Researcher: The binder covers an exposed strand edge of the Exiguobacterium universal stress protein UspA, along with neighbouring helices and loops.

The target sequence is MESQYHTILVAVDGSKTADLAFEKAVKFSKLDHAKLVITHVIDIQTFANVRANKRFIDQNVTEYAQELLDRYEKRAREAGVETVELVIENGSPKTLIPKVIAPRVGAGLIVCGAVGMNAMERIMIGSVSENISRYAKCDIYIVRPKTLK

The starting minibinder is DPALAALRGFAGEVVRRLLRRPEILNDVKVSVLRALGMDVEVDENGRVVPLDYPFMNPRRLRARFERARREGGVPAAAVAAFRRIMAEVERAQ

The predicted pose of the binder on its target:
């Protein structure tokens, strides 16, 4: 009967569509008094093609991810979201978000942008969003930018 | 239309059928979509274009619409259109 979510997960990557998804997630979180979980997955595709040098995540990439999420957290709290959690993971976003992160945080809804930073994906569903829609066991909202002239 | 092709599942079929109904006025289509929590735009050709792709089951979709109806601002024509299309999709699935 109720459409209330208790936990809402939003996936962000610094793109414009991620900003739109974030604003939708904040709106839903306020309406439902839900915890907002903001996640960024550091997409470290296998640099295992350099196996002898696979050591650790570049410190600059980790600092970028933390700063990105800190800015989103600040925006969410300023908009009136009471409970905010940040999740940074390393790996494949299209696998981790629907299969690992969403279940771990108990997300009833995943909100994500239709495309990421790739310009070619502006009018289509990117591979991350496609896999989220295919594998997530909770509700999903996929947000895309307006078509501009 | 790529935007319509991205609409999948029960909720996607509801939205697709709504958008393809020539007898339903644009204001009614917009009202239904906004009651479902979606953002929409009207393009240069006067077409209603959804900006969100919801993937949710029939119970959740109905509950979302009903919450918006109770809060006001959903015209009777939008209620009728939503209920008719929901019934059609439920029968087809």
């Amino acid at each position: 009967m109720e459409s209330q979510y208790h936990t809402i997960l939003v996936a962000v990557d610094g793109s414009k569509t991620a900003d739109l998804a974030f604003e939708k997630a904040v709106k839903f979180s306020k309406l439902d008094h839900a915890k907002l979980v903001i996640t960024h997955v550091i997409d470290i595709q296998t640099f295992a093609n350099v196996r002898a040098n696979k050591r650790f995540i570049d410190q600059n990439v980790t600092e970028y991810a933390q700063e990105l999420l800190d800015r989103y957290e600040k925006r969410a709290r300023e908009a009136g979201v009471e409970t905010v959690e940040l999740v940074i993971e390393n790996g494949s976003p299209k696998t981790l978000i629907p299969k690992v992160i969403a279940p771990r945080v108990g997300a009833g809804l995943i909100v994500c942008g239709a495309v990421g930073m790739n310009a070619m994906e502006r009018i289509m569903i990117g591979s991350v969003s496609e896999n989220i829609s295919r594998y997530a066991k909770c509700d999903i909202y996929i947000v895309r930018p307006k078509t501009l002239k | 239309d790529p935007a319509l092709a991205a609409l999948r599942g029960f909720a996607g079929e509801v939205v697709r059928r709504l958008l393809r109904r020539p007898e339903i006025l644009n204001d009614v289509k917009v009202s239904v979509l906004r009651a479902l929590g979606m953002d929409v735009e009207v393009d240069e050709n006067g077409r209603v274009v959804p900006l969100d792709y919801p993937f949710m089951n029939p119970r959740r979709l109905r509950a979302r619409f009903e919450r918006a109806r109770r809060e006001g601002g959903v015209p009777a024509a939008a209620v009728a259109a939503f209920r008719r299309i929901m019934a059609e999709v439920e029968r087809a699935q």

What holds them together?

Modeller: All structures and binding effects here are computed, not measured. A binder strand pairs with the target's Ile140 and Ile142, flanked by salt bridges to the target's Lys24, Asp32 and Asp139.

Researcher: With binder tyrosine 53 to glutamine, does the variant hold on as well as the starting design?

Modeller: No, it is predicted to hold less well. Tyr53, on the pairing strand, lies against the target's Ile125, Ile142 and Arg144 and hydrogen-bonds to the last two. The variant has no reliable placement, but glutamine plausibly covers that surface less well than a ring.

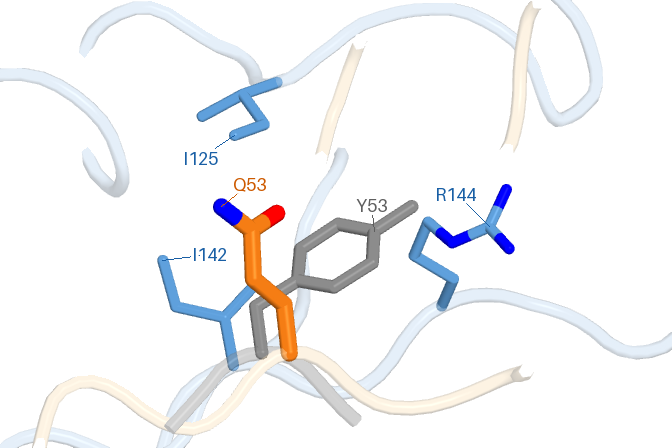
Tyrosine 53 to glutamine near target Ile125, Ile142 and Arg144, with the old side chain gray, the new orange and target residues blue. Throughout, dashed lines are the polar contacts of just the one model drawn; the description keeps to bonds found in a majority of the models.

Researcher: What happens with arginine 60 to leucine plus arginine 64 to leucine?

Modeller: Predicted binding deteriorates sharply. In the binder's fourth helix, Arg60 meets the target's Tyr5 and pairs with Asp139, while Arg64 grazes Tyr5, Phe28 and Asp32. The variant's position is uncertain, and neither substitution can be singled out.

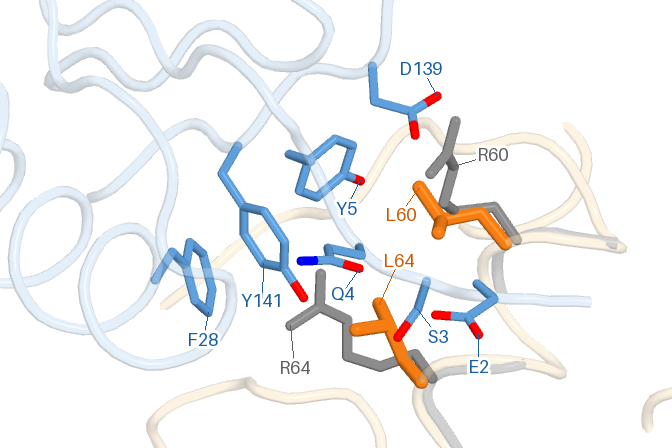
Arginines 60 and 64 to leucine, overlaid on the earlier pose, near target Tyr5, Phe28 and Asp139.

Researcher: Does leucine 36 to phenylalanine bind more tightly?

Modeller: No, about as tightly in the prediction. Either side chain, on the binder's third helix, only brushes the target's Tyr141, so the ring seems to add little. Binder Arg64 gains a salt bridge to target Asp32, but the starting design remains the working design.

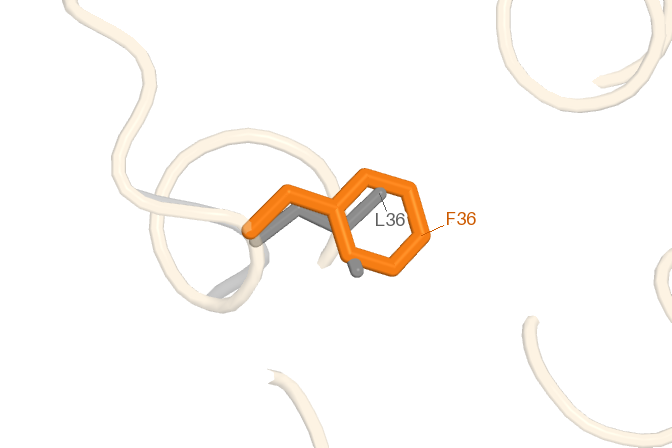
Leucine 36 to phenylalanine, with no target residue close enough to draw.

Researcher: Does tyrosine 53 to tryptophan, with arginine 60 to glutamate, exceed the working design or fall short?

Modeller: It is predicted to fall far short, with no dependable binding arrangement. Tryptophan may fit poorly by the target's Ile142 and Arg144, or glutamate may repel Asp139, the arginine's former partner.

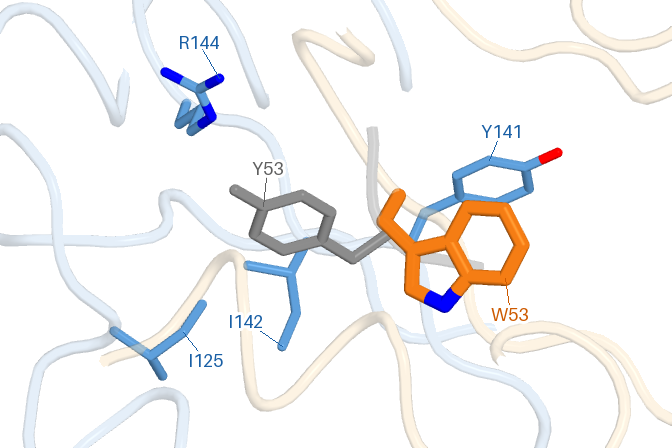
Tyrosine 53 to tryptophan, overlaid on the earlier pose, near target Ile125, Ile142 and Arg144.

Researcher: Is aspartate 39 to serine, with alanine 63 to asparagine, harmful or helpful?

Modeller: Harmful, as modelled. The binder's loop residue Asp39 pairs with target Lys24, while helical Ala63 skims target Glu2 and Ser3. Losing the charge pair is a plausible cause, but the variant is not reliably placed and asparagine could contribute.

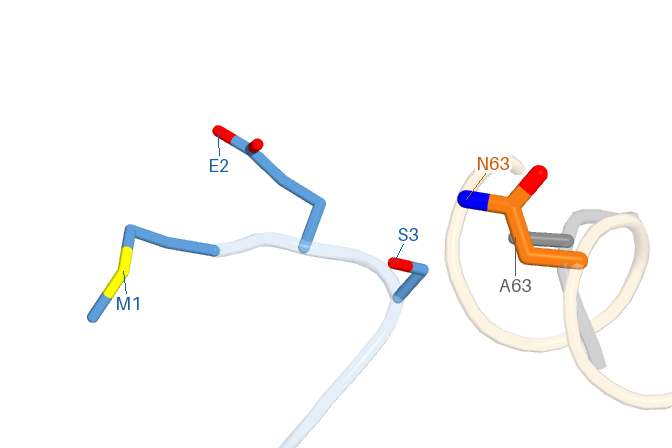
Alanine 63 to asparagine near target Met1, Glu2 and Ser3.

Researcher: What does arginine 60 to valine do to affinity?

Modeller: It raises predicted affinity greatly, and this becomes the working design. Valine gives up the salt bridge to target Asp139 but keeps Tyr5 and adds Ser3. Binder Asn57 now hydrogen-bonds to Asp139, and binder Arg8 settles against target Ser133, although some other contacts go. A compact side chain may let this region seat better; the salt bridge was apparently dispensable.

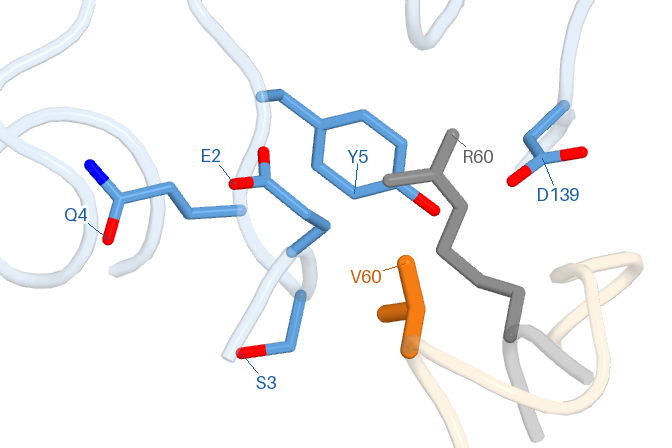
Arginine 60 to valine near target Ser3, Tyr5 and Asp139.

Researcher: With aspartate 52 to methionine, does the variant hold on as well?

Modeller: No, its predicted hold is far weaker. Asp52, on the pairing strand, forms a salt bridge with target Lys24 and a hydrogen bond with Tyr141. Methionine touches both and reaches Val143, but makes neither bond. Polar pairing seems to matter more here than hydrophobic contact.

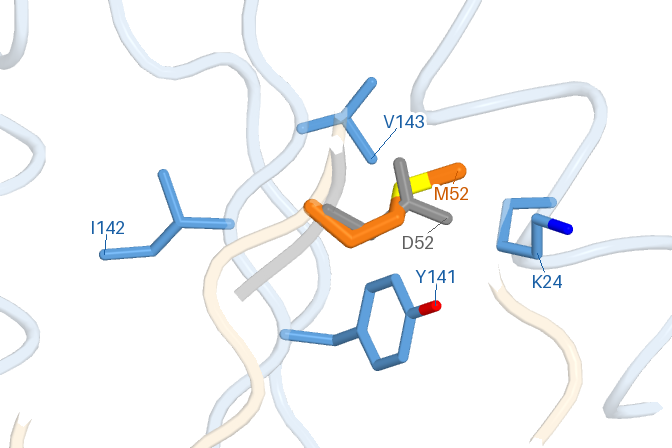
Aspartate 52 to methionine near target Lys24, Tyr141 and Val143.

Researcher: What happens with leucine 51 to aspartate plus asparagine 57 to tyrosine?

Modeller: Binding probably deteriorates badly, and no trustworthy complex emerges. These loop residues flank the binder's pairing strand. Leu51 bonds backbone to backbone with target Arg144 and leans on Lys146; Asn57 hydrogen-bonds to Asp139. Either substitution could unsettle its end of the strand.

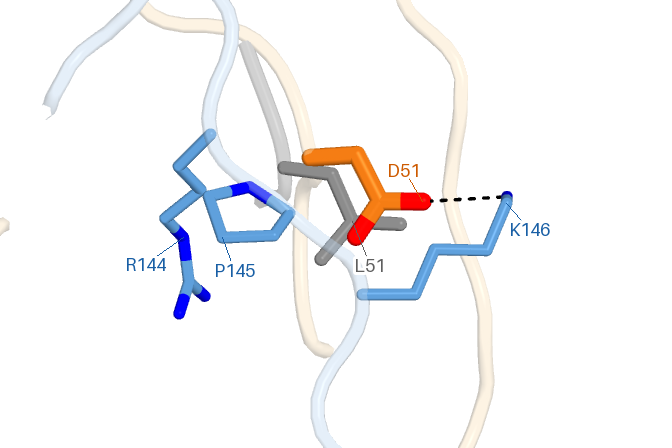
Leucine 51 to aspartate near target Arg144, Pro145 and Lys146.

Researcher: Does proline 2 to aspartate, with phenylalanine 55 to isoleucine, bind more tightly?

Modeller: Yes, it is predicted to, and both substitutions enter the working design. Position 2, in the binder's first helix, grazes target Met124 before and after. Ile55 keeps the backbone bond and packing with target Ile140 but loses Ile142. Isoleucine suits strands and aspartate suits helix starts, but the contacts don't explain the gain or say which deserves credit.

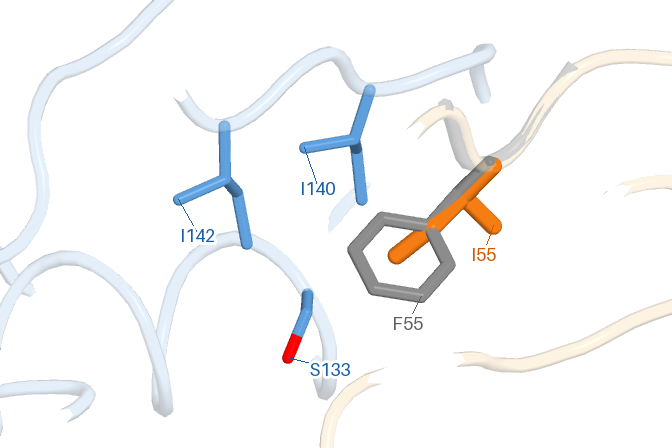
Phenylalanine 55 to isoleucine near target Ser133, Ile140 and Ile142.

Researcher: How does glutamate 41 to tyrosine, with methionine 56 to arginine, compare with the working design?

Modeller: It falls far short in the prediction, with no clear placement. Glu41, on the binder's first strand, touches target Lys146 and hydrogen-bonds to Thr147. Loop residue Met56 nestles against target Tyr5, Leu109 and Tyr141. A charge in that hydrophobic patch could be costly, as could losing the glutamate.

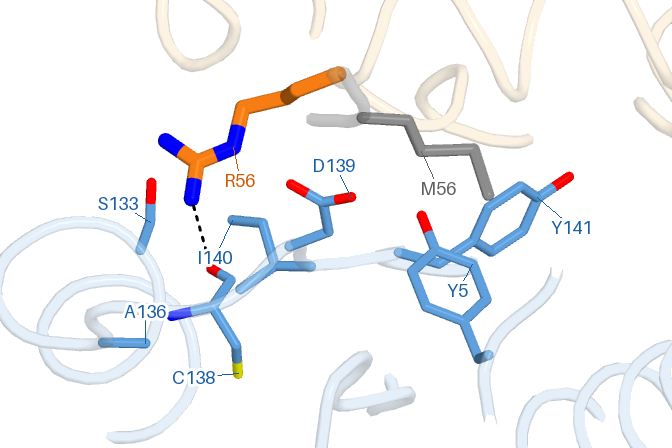
Methionine 56 to arginine near target Tyr5, Asp139 and Tyr141.

Researcher: Is isoleucine 55 to serine, with valine 60 to arginine, harmful or helpful?

Modeller: Very harmful, by prediction, and the arrangement is uncertain. Serine offers little to pack against target Ile140, while arginine undoes the favourable valine beside target Ser3 and Tyr5. Both may contribute.

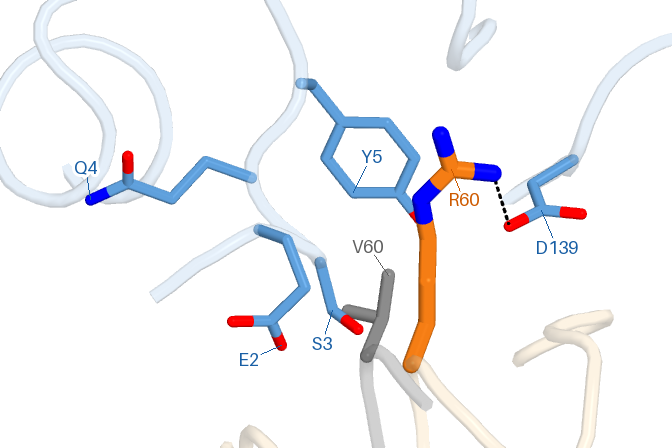
Valine 60 to arginine near target Ser3, Tyr5 and Asp139.

Researcher: What does arginine 8 to aspartate, with arginine 64 to valine, do to affinity?

Modeller: It greatly reduces expected affinity. The binder's loop residue Arg8 hydrogen-bonds to target Ser133, and Arg64 now rests on target Phe28 and pairs with Asp32. Both replacements are much shorter, and neither is positive. Without a reliable complex, I can't apportion the loss.

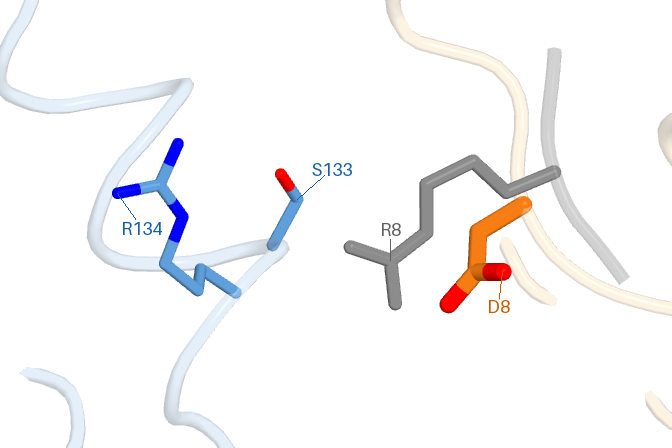
Arginine 8 to aspartate, overlaid on the earlier pose, near target Ser133 and Arg134.

Researcher: With glutamate 41 to phenylalanine plus arginine 64 to isoleucine, does the variant hold on as well?

Modeller: No, it is predicted to hold far less well and has no convincing placement. These hydrophobic side chains cannot reproduce the glutamate's hydrogen bonding to target Thr147 or the arginine's salt bridge to Asp32. Either loss might matter.

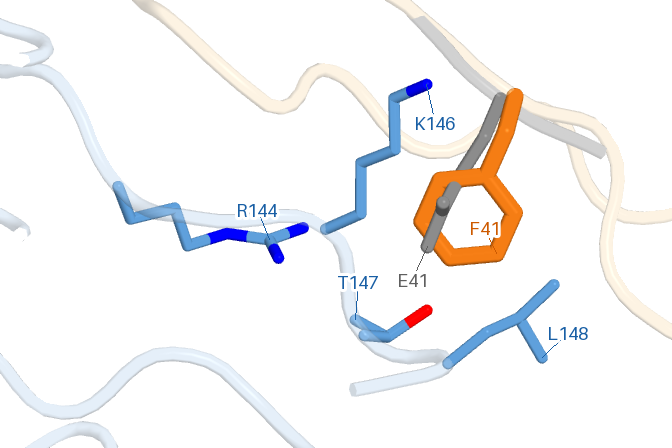
Glutamate 41 to phenylalanine, overlaid on the earlier pose, near target Lys146, Thr147 and Leu148.

Researcher: What happens with glycine 37 to tyrosine?

Modeller: Binding probably improves, and the tyrosine joins the working design. This loop position keeps its backbone hydrogen bonds to target Lys24 and Tyr141, while the new ring lies against Lys27 and Leu31 on a target helix. That packing seems to outweigh contacts lost between binder Glu41 and target Thr147, and between binder Arg64 and target Phe28.

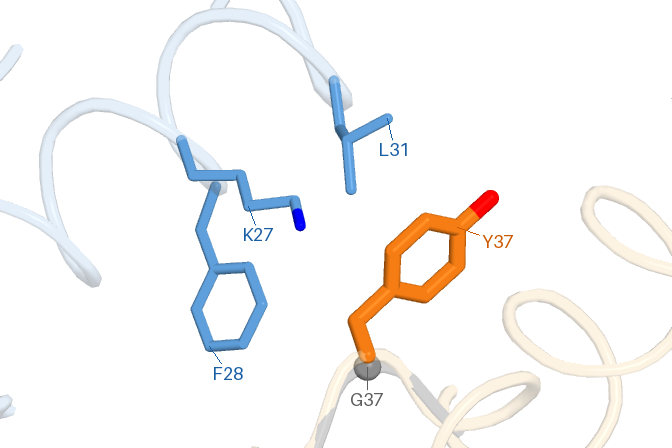
Glycine 37 to tyrosine near target Lys27, Phe28 and Leu31.

Researcher: Does arginine 67 to tyrosine bind more tightly?

Modeller: No, less tightly as modelled. From the binder's fourth helix, Arg67 lies against target Leu31 and hydrogen-bonds to its backbone. Tyrosine hardly meets that residue, and gains elsewhere don't compensate. The arginine's flexible reach probably suits this spot.

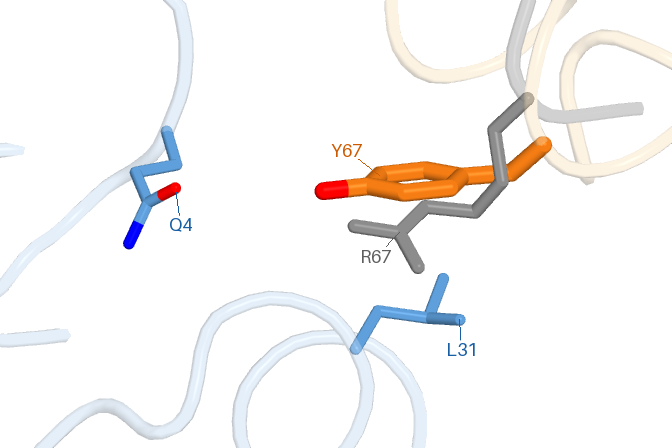
Arginine 67 to tyrosine near target Gln4 and Leu31.

Researcher: Does methionine 38 to tryptophan, with tyrosine 53 to aspartate, match the working design?

Modeller: It is predicted to fall far short, without a credible placement. Loop residue Met38 only skirts target Lys24 and Tyr141. Aspartate removes the ring lying on target Ile142 and Arg144, but the tryptophan could also be responsible.

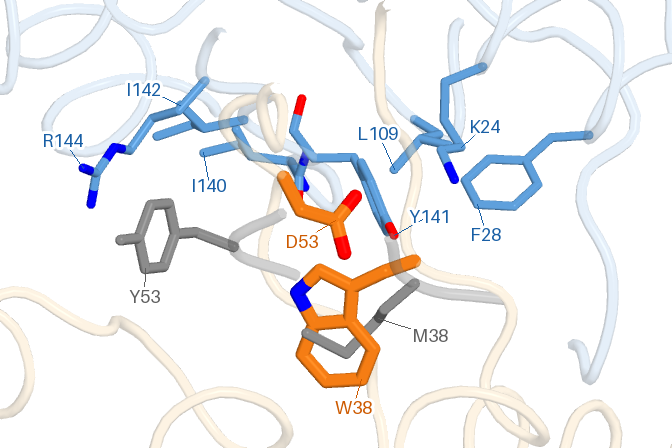
Methionine 38 to tryptophan and tyrosine 53 to aspartate, overlaid on the earlier pose, near target Lys24, Tyr141, Ile142 and Arg144.

Researcher: Is methionine 38 to tryptophan alone harmful or helpful?

Modeller: Very harmful in the prediction, so the previous loss need not come from the aspartate. Tryptophan still only skirts target Lys24 and Tyr141. Binder Ala6, Tyr37 and Met56 lose their packing on target Ile125, Lys27 and Leu109, respectively, despite gains elsewhere. Its bulk may displace its surroundings.

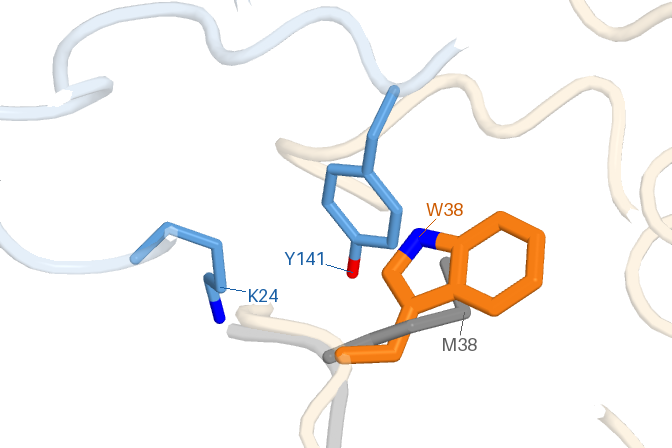
Methionine 38 to tryptophan near target Lys24 and Tyr141.

Researcher: Which design comes out best?

Modeller: The one combining Asp2, Tyr37, Ile55 and Val60. It is predicted to bind far better than the start, with a confidently modelled interface.

Its sequence is DDALAALRGFAGEVVRRLLRRPEILNDVKVSVLRALYMDVEVDENGRVVPLDYPIMNPRVLRARFERARREGGVPAAAVAAFRRIMAEVERAQ

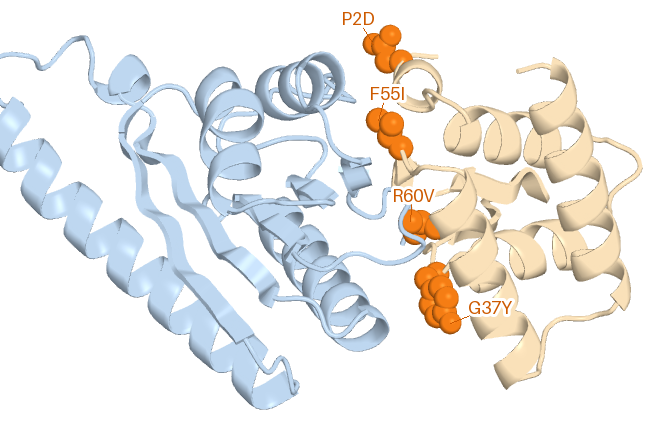
The final complex, with the target pale blue, the binder pale orange and side chains that differ from the start as orange spheres.

Researcher: What does this target want from a binder?

Modeller: The predictions favour backbone pairing from binder positions 51, 53 and 55 to the target's Arg144, Ile142 and Ile140. Side chains then match their neighbours: aspartate at 52 for target Lys24, tyrosine at 53 over Ile142 and Arg144, tyrosine at 37 against Lys27 and Leu31, compact valine at 60 beside Tyr5, and arginine at 67 reaching Leu31's backbone.

Less certainly, because they changed only in pairs, the predictions favour hydrophobic residues at binder positions 55 and 56, acidic ones at 39 and 41, and keeping Arg8, Leu51, Asn57 and Arg64. They argue against tryptophan at 38, and against trading the polar bonds at 52 or 67 for methionine or an aromatic ring, respectively.